# Minibinder substitutions against a HicB family antitoxin

The target was a HicB family antitoxin from a type II toxin-antitoxin system in Chloroflexota.

Target sequence: MEQTFEATIEKRDKWYIGWVDAVPGAFSQGKTIKEVEENLKEAVQLILESQRELRDKGTGGEIVKRKIQVQV

Starting minibinder: SERLFRKKAKFLENQIEIARKLLEEIKEAGKKTEEVKKLIARLIEGVEVIAKLAEQVAKLDGMPSIPPEVEKNIKTLEKLIEELLAAN

Structure prediction before any mutation:
């Protein structure tokens, strides 16, 4: 299932600044809200991919990832 | 690949610049409302993530070293944070 992130975008002078609270370091600026949203998507993807690479590299073994469904 | 390395290096430079601009605005405004305190805490966490990403990029085999400016600029961000926290 795709993850949804809430972005906060604020106008500052002639530019927009945005960030994603759930992903520290995912902030961006742009001339339009759409530009900021696109840049934030890239920032989130890059940060999460990089964090995932650190976890996977540390084991040294074969990695298999699965999504599981849990009824609660 | 060289394209991915350049993308990550440019991303680091952009994130550093945005964080620096925000920290300077907070310092110049001199106000420490609850909203500003939350923004500072968020920037602190963000700078830590940026620093860890820079370490990863610096360790990439077969790629150029990241520009020395990236490390210098991260230390500048850390100094600005210390100044803001010391100023109360």

All structures and binding effects described here were computed, not measured.

## 1. E83K

Made in the starting design, which served as the first template, E83K left predicted affinity essentially unchanged. Neither glutamate nor lysine kept up any contact with the target from this helix 3 position, which probably explains why the charge could be reversed.

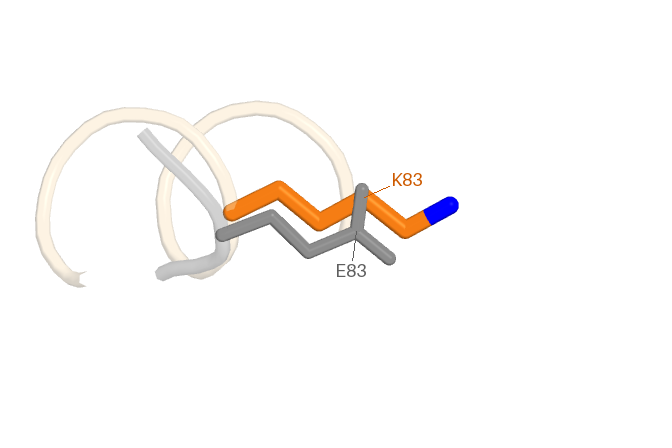
E83K, with the old side chain in gray and the new in orange; target residues, blue in the close-ups, are too distant to appear here. Dashes in these pictures mark polar contacts in a single prediction; some don't hold up in repeat predictions, and the text doesn't count them.

## 2. Q56E

The helix 2 variant Q56E was predicted to bind about as tightly as the template. Glutamine had rested against target S50 and L54 and hydrogen-bonded to the S50 backbone, whereas glutamate kept only the L54 contact. That hydrogen bond therefore seemed dispensable.

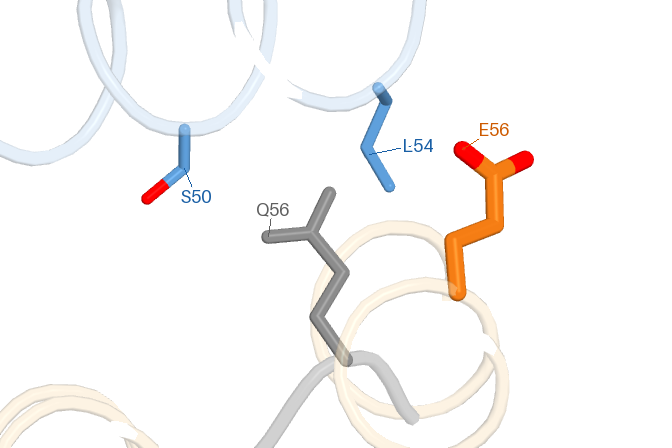
Q56E beside target S50 and L54.

## 3. V36M

V36M, also in helix 2, made no appreciable difference to predicted affinity. Valine had no lasting contact with the target, and the longer methionine found none either.

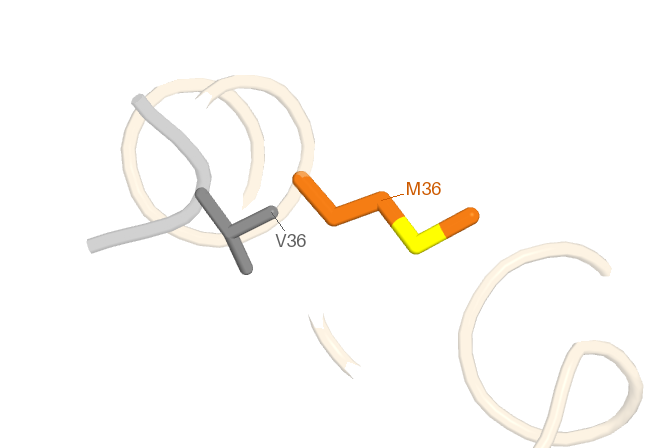
V36M, with no target residue near enough to show.

## 4. F11L

Predicted affinity decreased with F11L in helix 1. The phenylalanine ring had covered A43, L46 and I47 on a target helix, but leucine reached only L46. Binder L12 and L43 picked up contacts, while binder K21 lost its hydrogen bond to target Q29. The smaller side chain probably covered this hydrophobic patch less well, and the template kept F11.

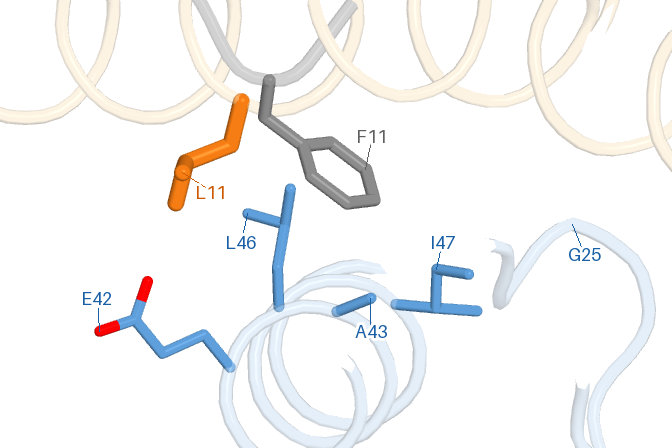
F11L among target residues including A43, L46 and I47.

## 5. R42K

Swapping arginine for lysine in helix 2, R42K, left predicted binding about level. Arginine had lain against target W19 and formed a salt bridge with target D21; lysine only grazed D21. These interactions looked useful, yet apparently offered little net benefit.

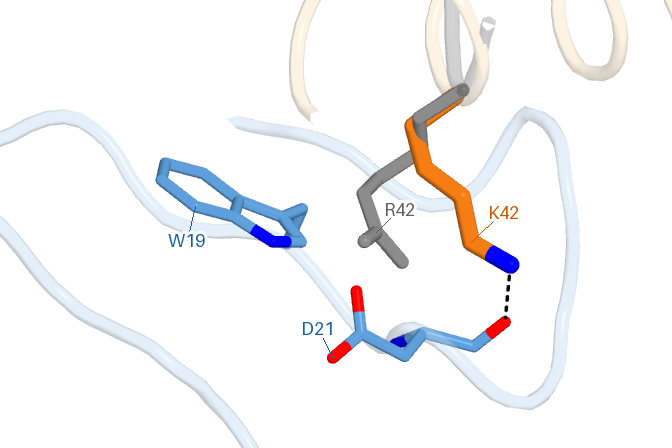
R42K near target W19 and D21.

## 6. V57L

With V57L in helix 2, the binder was predicted to bind more tightly, and this variant became the template. Neither residue contacted the target consistently, so direct contacts did not explain the gain. Elsewhere, binder K8 traded its contact with target L46 for a hydrogen bond to target S50. Leucine suits a helix better than β-branched valine and may have steadied this segment.

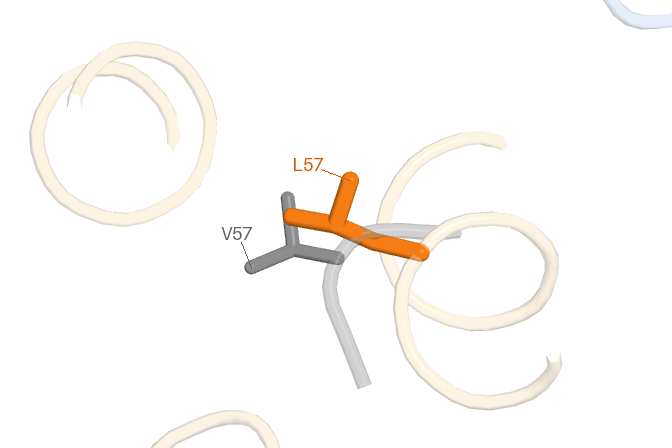
V57L, with no target residue within drawing distance.

## 7. Q56E

On the V57L template, Q56E again had no clear effect on predicted affinity. Here glutamine and glutamate, which are similar in shape, both simply leaned on target L54. The hydrogen bond from binder K8 to target S50 disappeared without evident cost, arguing against it as the source of the V57L gain.

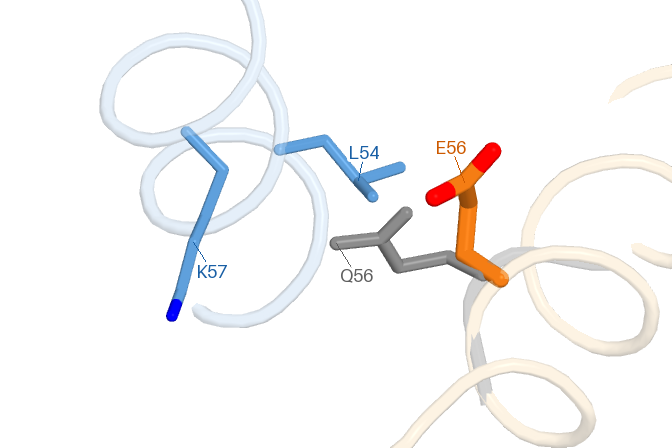
Q56E alongside target L54 and K57.

## 8. E45K

Predicted affinity held steady after the helix 2 charge reversal E45K. Both side chains touched target P24, suggesting that the contact relied on their aliphatic stems more than their charged tips.

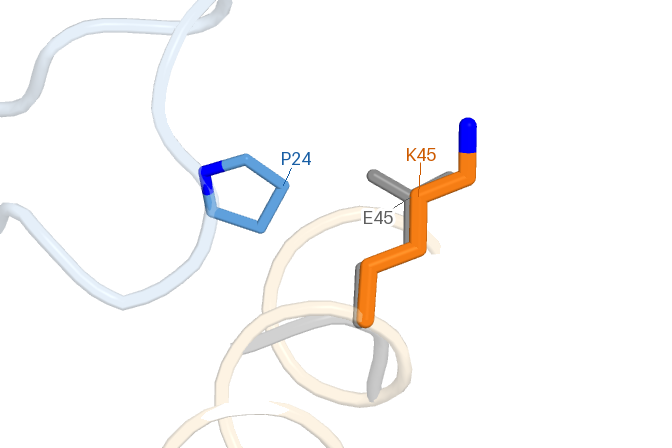
E45K next to target P24.

## 9. Q15S

The helix 1 variant Q15S was predicted to bind more weakly. Glutamine had hydrogen-bonded to the backbone of target G25 and F27 and also lain against F27. Serine scarcely reached either, and binder A19 lost its F27 contact too. Although serine can form hydrogen bonds, it was probably too short to span this gap, and Q15 stayed.

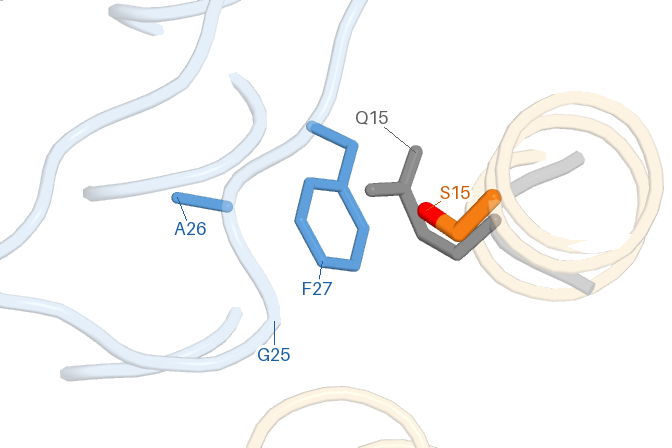
Q15S facing target G25, A26 and F27.

## 10. L60E

L60E, late in helix 2, was roughly neutral for predicted binding. Leucine had only brushed target K57. Glutamate sat near the likewise negative target E53, and binder K8 lost its hydrogen bond to target S50. Solvent may have screened the repulsion at this peripheral position.

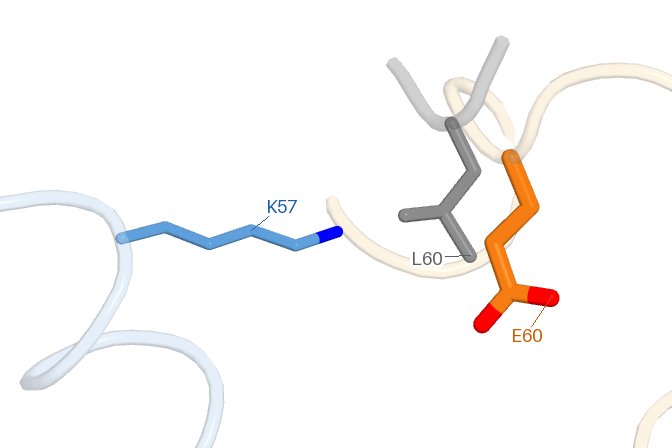
L60E near target K57.

## 11. G46A

Adding a methyl group in helix 2 through G46A decreased predicted affinity. Glycine had lightly touched target P24, G25 and F27. Alanine pressed against F27, while binder Q15 and A19 stopped packing against that residue. Despite new contacts elsewhere, the methyl may have disturbed the close fit around the target's aromatic ring. The template retained glycine.

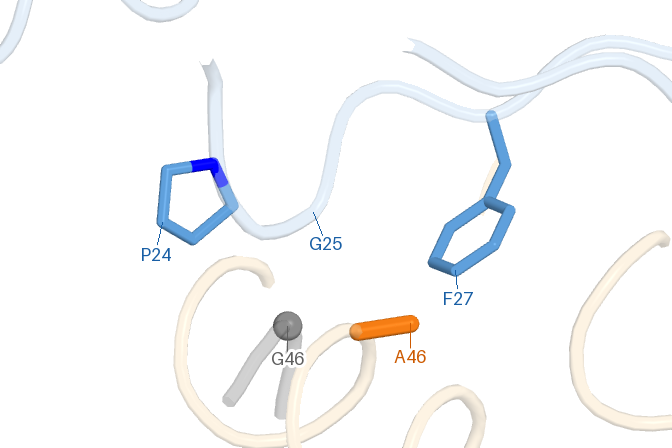
G46A beside target P24, G25 and F27.

## 12. E45L

The E45L variant was predicted to bind much like the template. Leucine met target P24 just as glutamate and lysine had, so this helix 2 position showed no clear preference among acidic, basic and hydrophobic side chains.

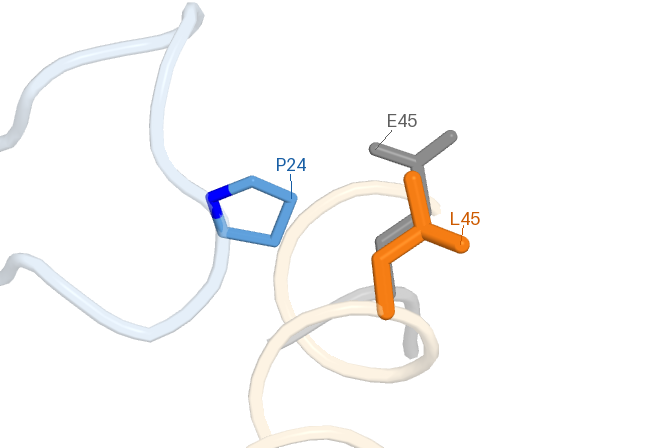
E45L against target P24.

## 13. L4R

Weaker binding was predicted for L4R, early in helix 1, and it was not carried forward. Leucine had made only glancing contact with target E53. Arginine formed a salt bridge with E53 but also approached the positive target K57, while binder K7 and K8 lost contacts with target L46 and S50, respectively. Repulsion and local rearrangement plausibly outweighed the new ion pair.

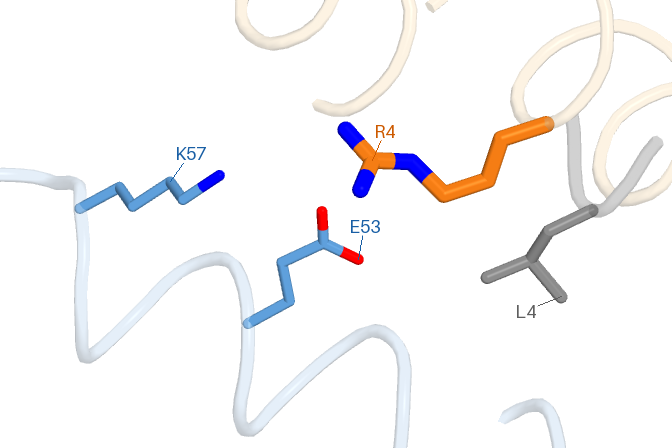
L4R with target E53 and K57.

## 14. R42E

Predicted affinity increased greatly with R42E in helix 2, which joined V57L in the template. The binder shifted on the target, and position 42 exchanged its contacts with target W19 and D21 for packing against target F27. Binder R3 gained a salt bridge to target E49, binder L4 settled against the same residue, and binder K8 returned to target L46.

The move cost the binder its K8 salt bridge to target E53, its F11 contact with target I47 and its Q15 hydrogen bond to target G25. Since R42K had largely given up the old contacts without benefit, removing arginine seemed insufficient to explain the gain. A negative charge may instead have disfavored the position near target D21 and encouraged a better overall fit.

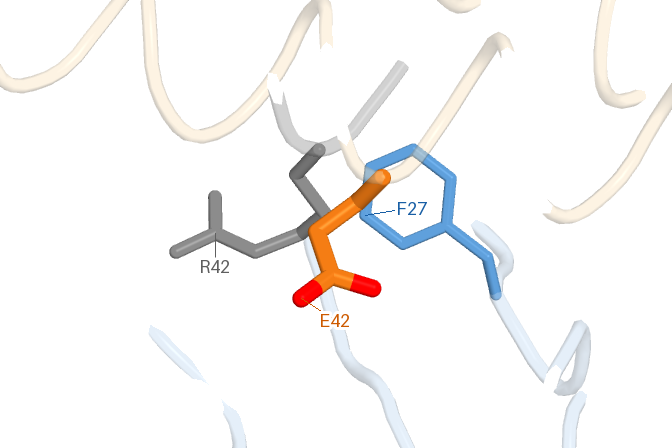
R42E near target F27, with the previous binder superimposed on the new pose.

## 15. E34P

E34P in helix 2 caused a large decrease in predicted affinity, so the template kept E34. Neither residue had a persistent target contact, yet the binder moved again. The contacts just gained by binder R3, L4 and K8 vanished, and some older ones returned. Proline restricts the backbone and lacks an amide hydrogen, so it may have acted indirectly by altering the helix geometry.

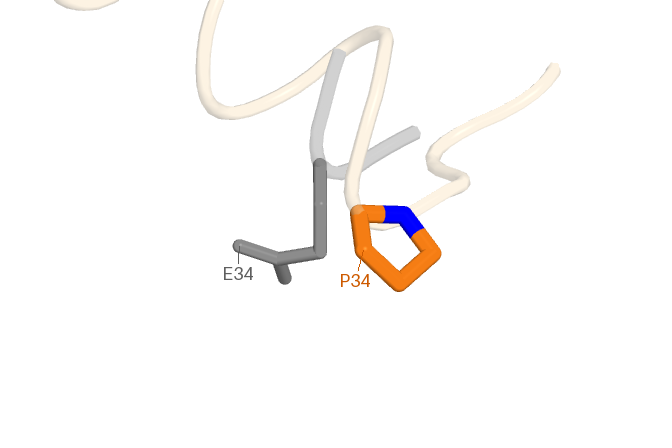
E34P, with the previous binder overlaid on the new pose and no target residue close enough to draw.

## 16. I50V

Shortening a helix 2 side chain with I50V lowered predicted affinity. Isoleucine had nestled against target L46 in this template, whereas valine only skimmed target I47. Binder R3 also lost its salt bridge to target E49, and binder K7 its contact with target L46. The extra carbon of isoleucine probably helped fill the interface, and I50 was retained.

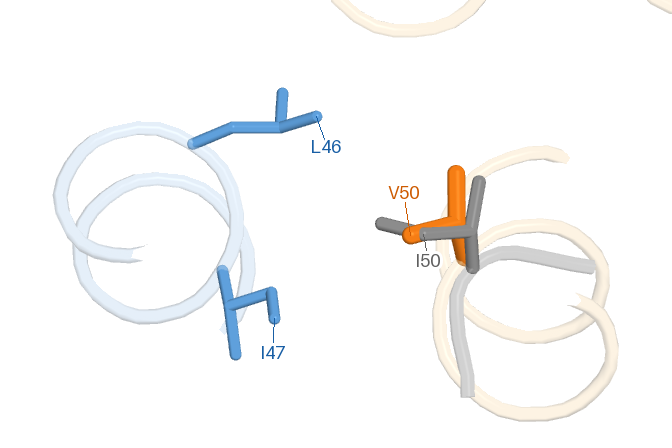
I50V beside target L46 and I47.

## The resulting design

The best design carried R42E/V57L and was predicted to bind far more tightly than the start, with a confidently modelled interface. In its shifted pose, binder L57 did reach the target, lying against S50, E53 and L54.

Final sequence: SERLFRKKAKFLENQIEIARKLLEEIKEAGKKTEEVKKLIAELIEGVEVIAKLAEQLAKLDGMPSIPPEVEKNIKTLEKLIEELLAAN

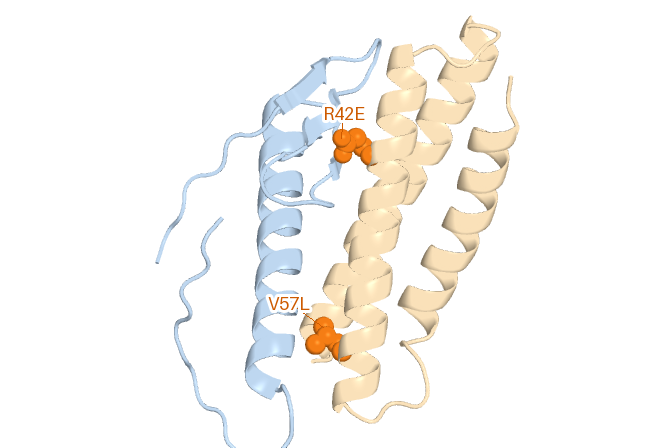
The final complex, with the target in pale blue, the binder in pale orange and the R42E/V57L side chains as orange spheres.

## What this target wants from a binder

The predictions favored hydrophobic coverage of the target helix bearing A43, L46, I47 and L54. On the binder, that meant an aromatic F11, isoleucine over valine at 50 and leucine over valine at 57. Around target F27, where binder I18, L39 and L43 also gathered, they favored a Q15 long enough to hydrogen-bond to the backbone, a tiny G46, and glutamate over either basic residue at 42.

Binder positions 36, 45, 56, 60 and 83 tolerated the substitutions tried, although all were examined before the pose shifted. The predictions argued against shrinking binder F11, Q15 or I50, enlarging G46, placing proline at 34, or putting arginine at 4, where a salt bridge came with a like charge nearby.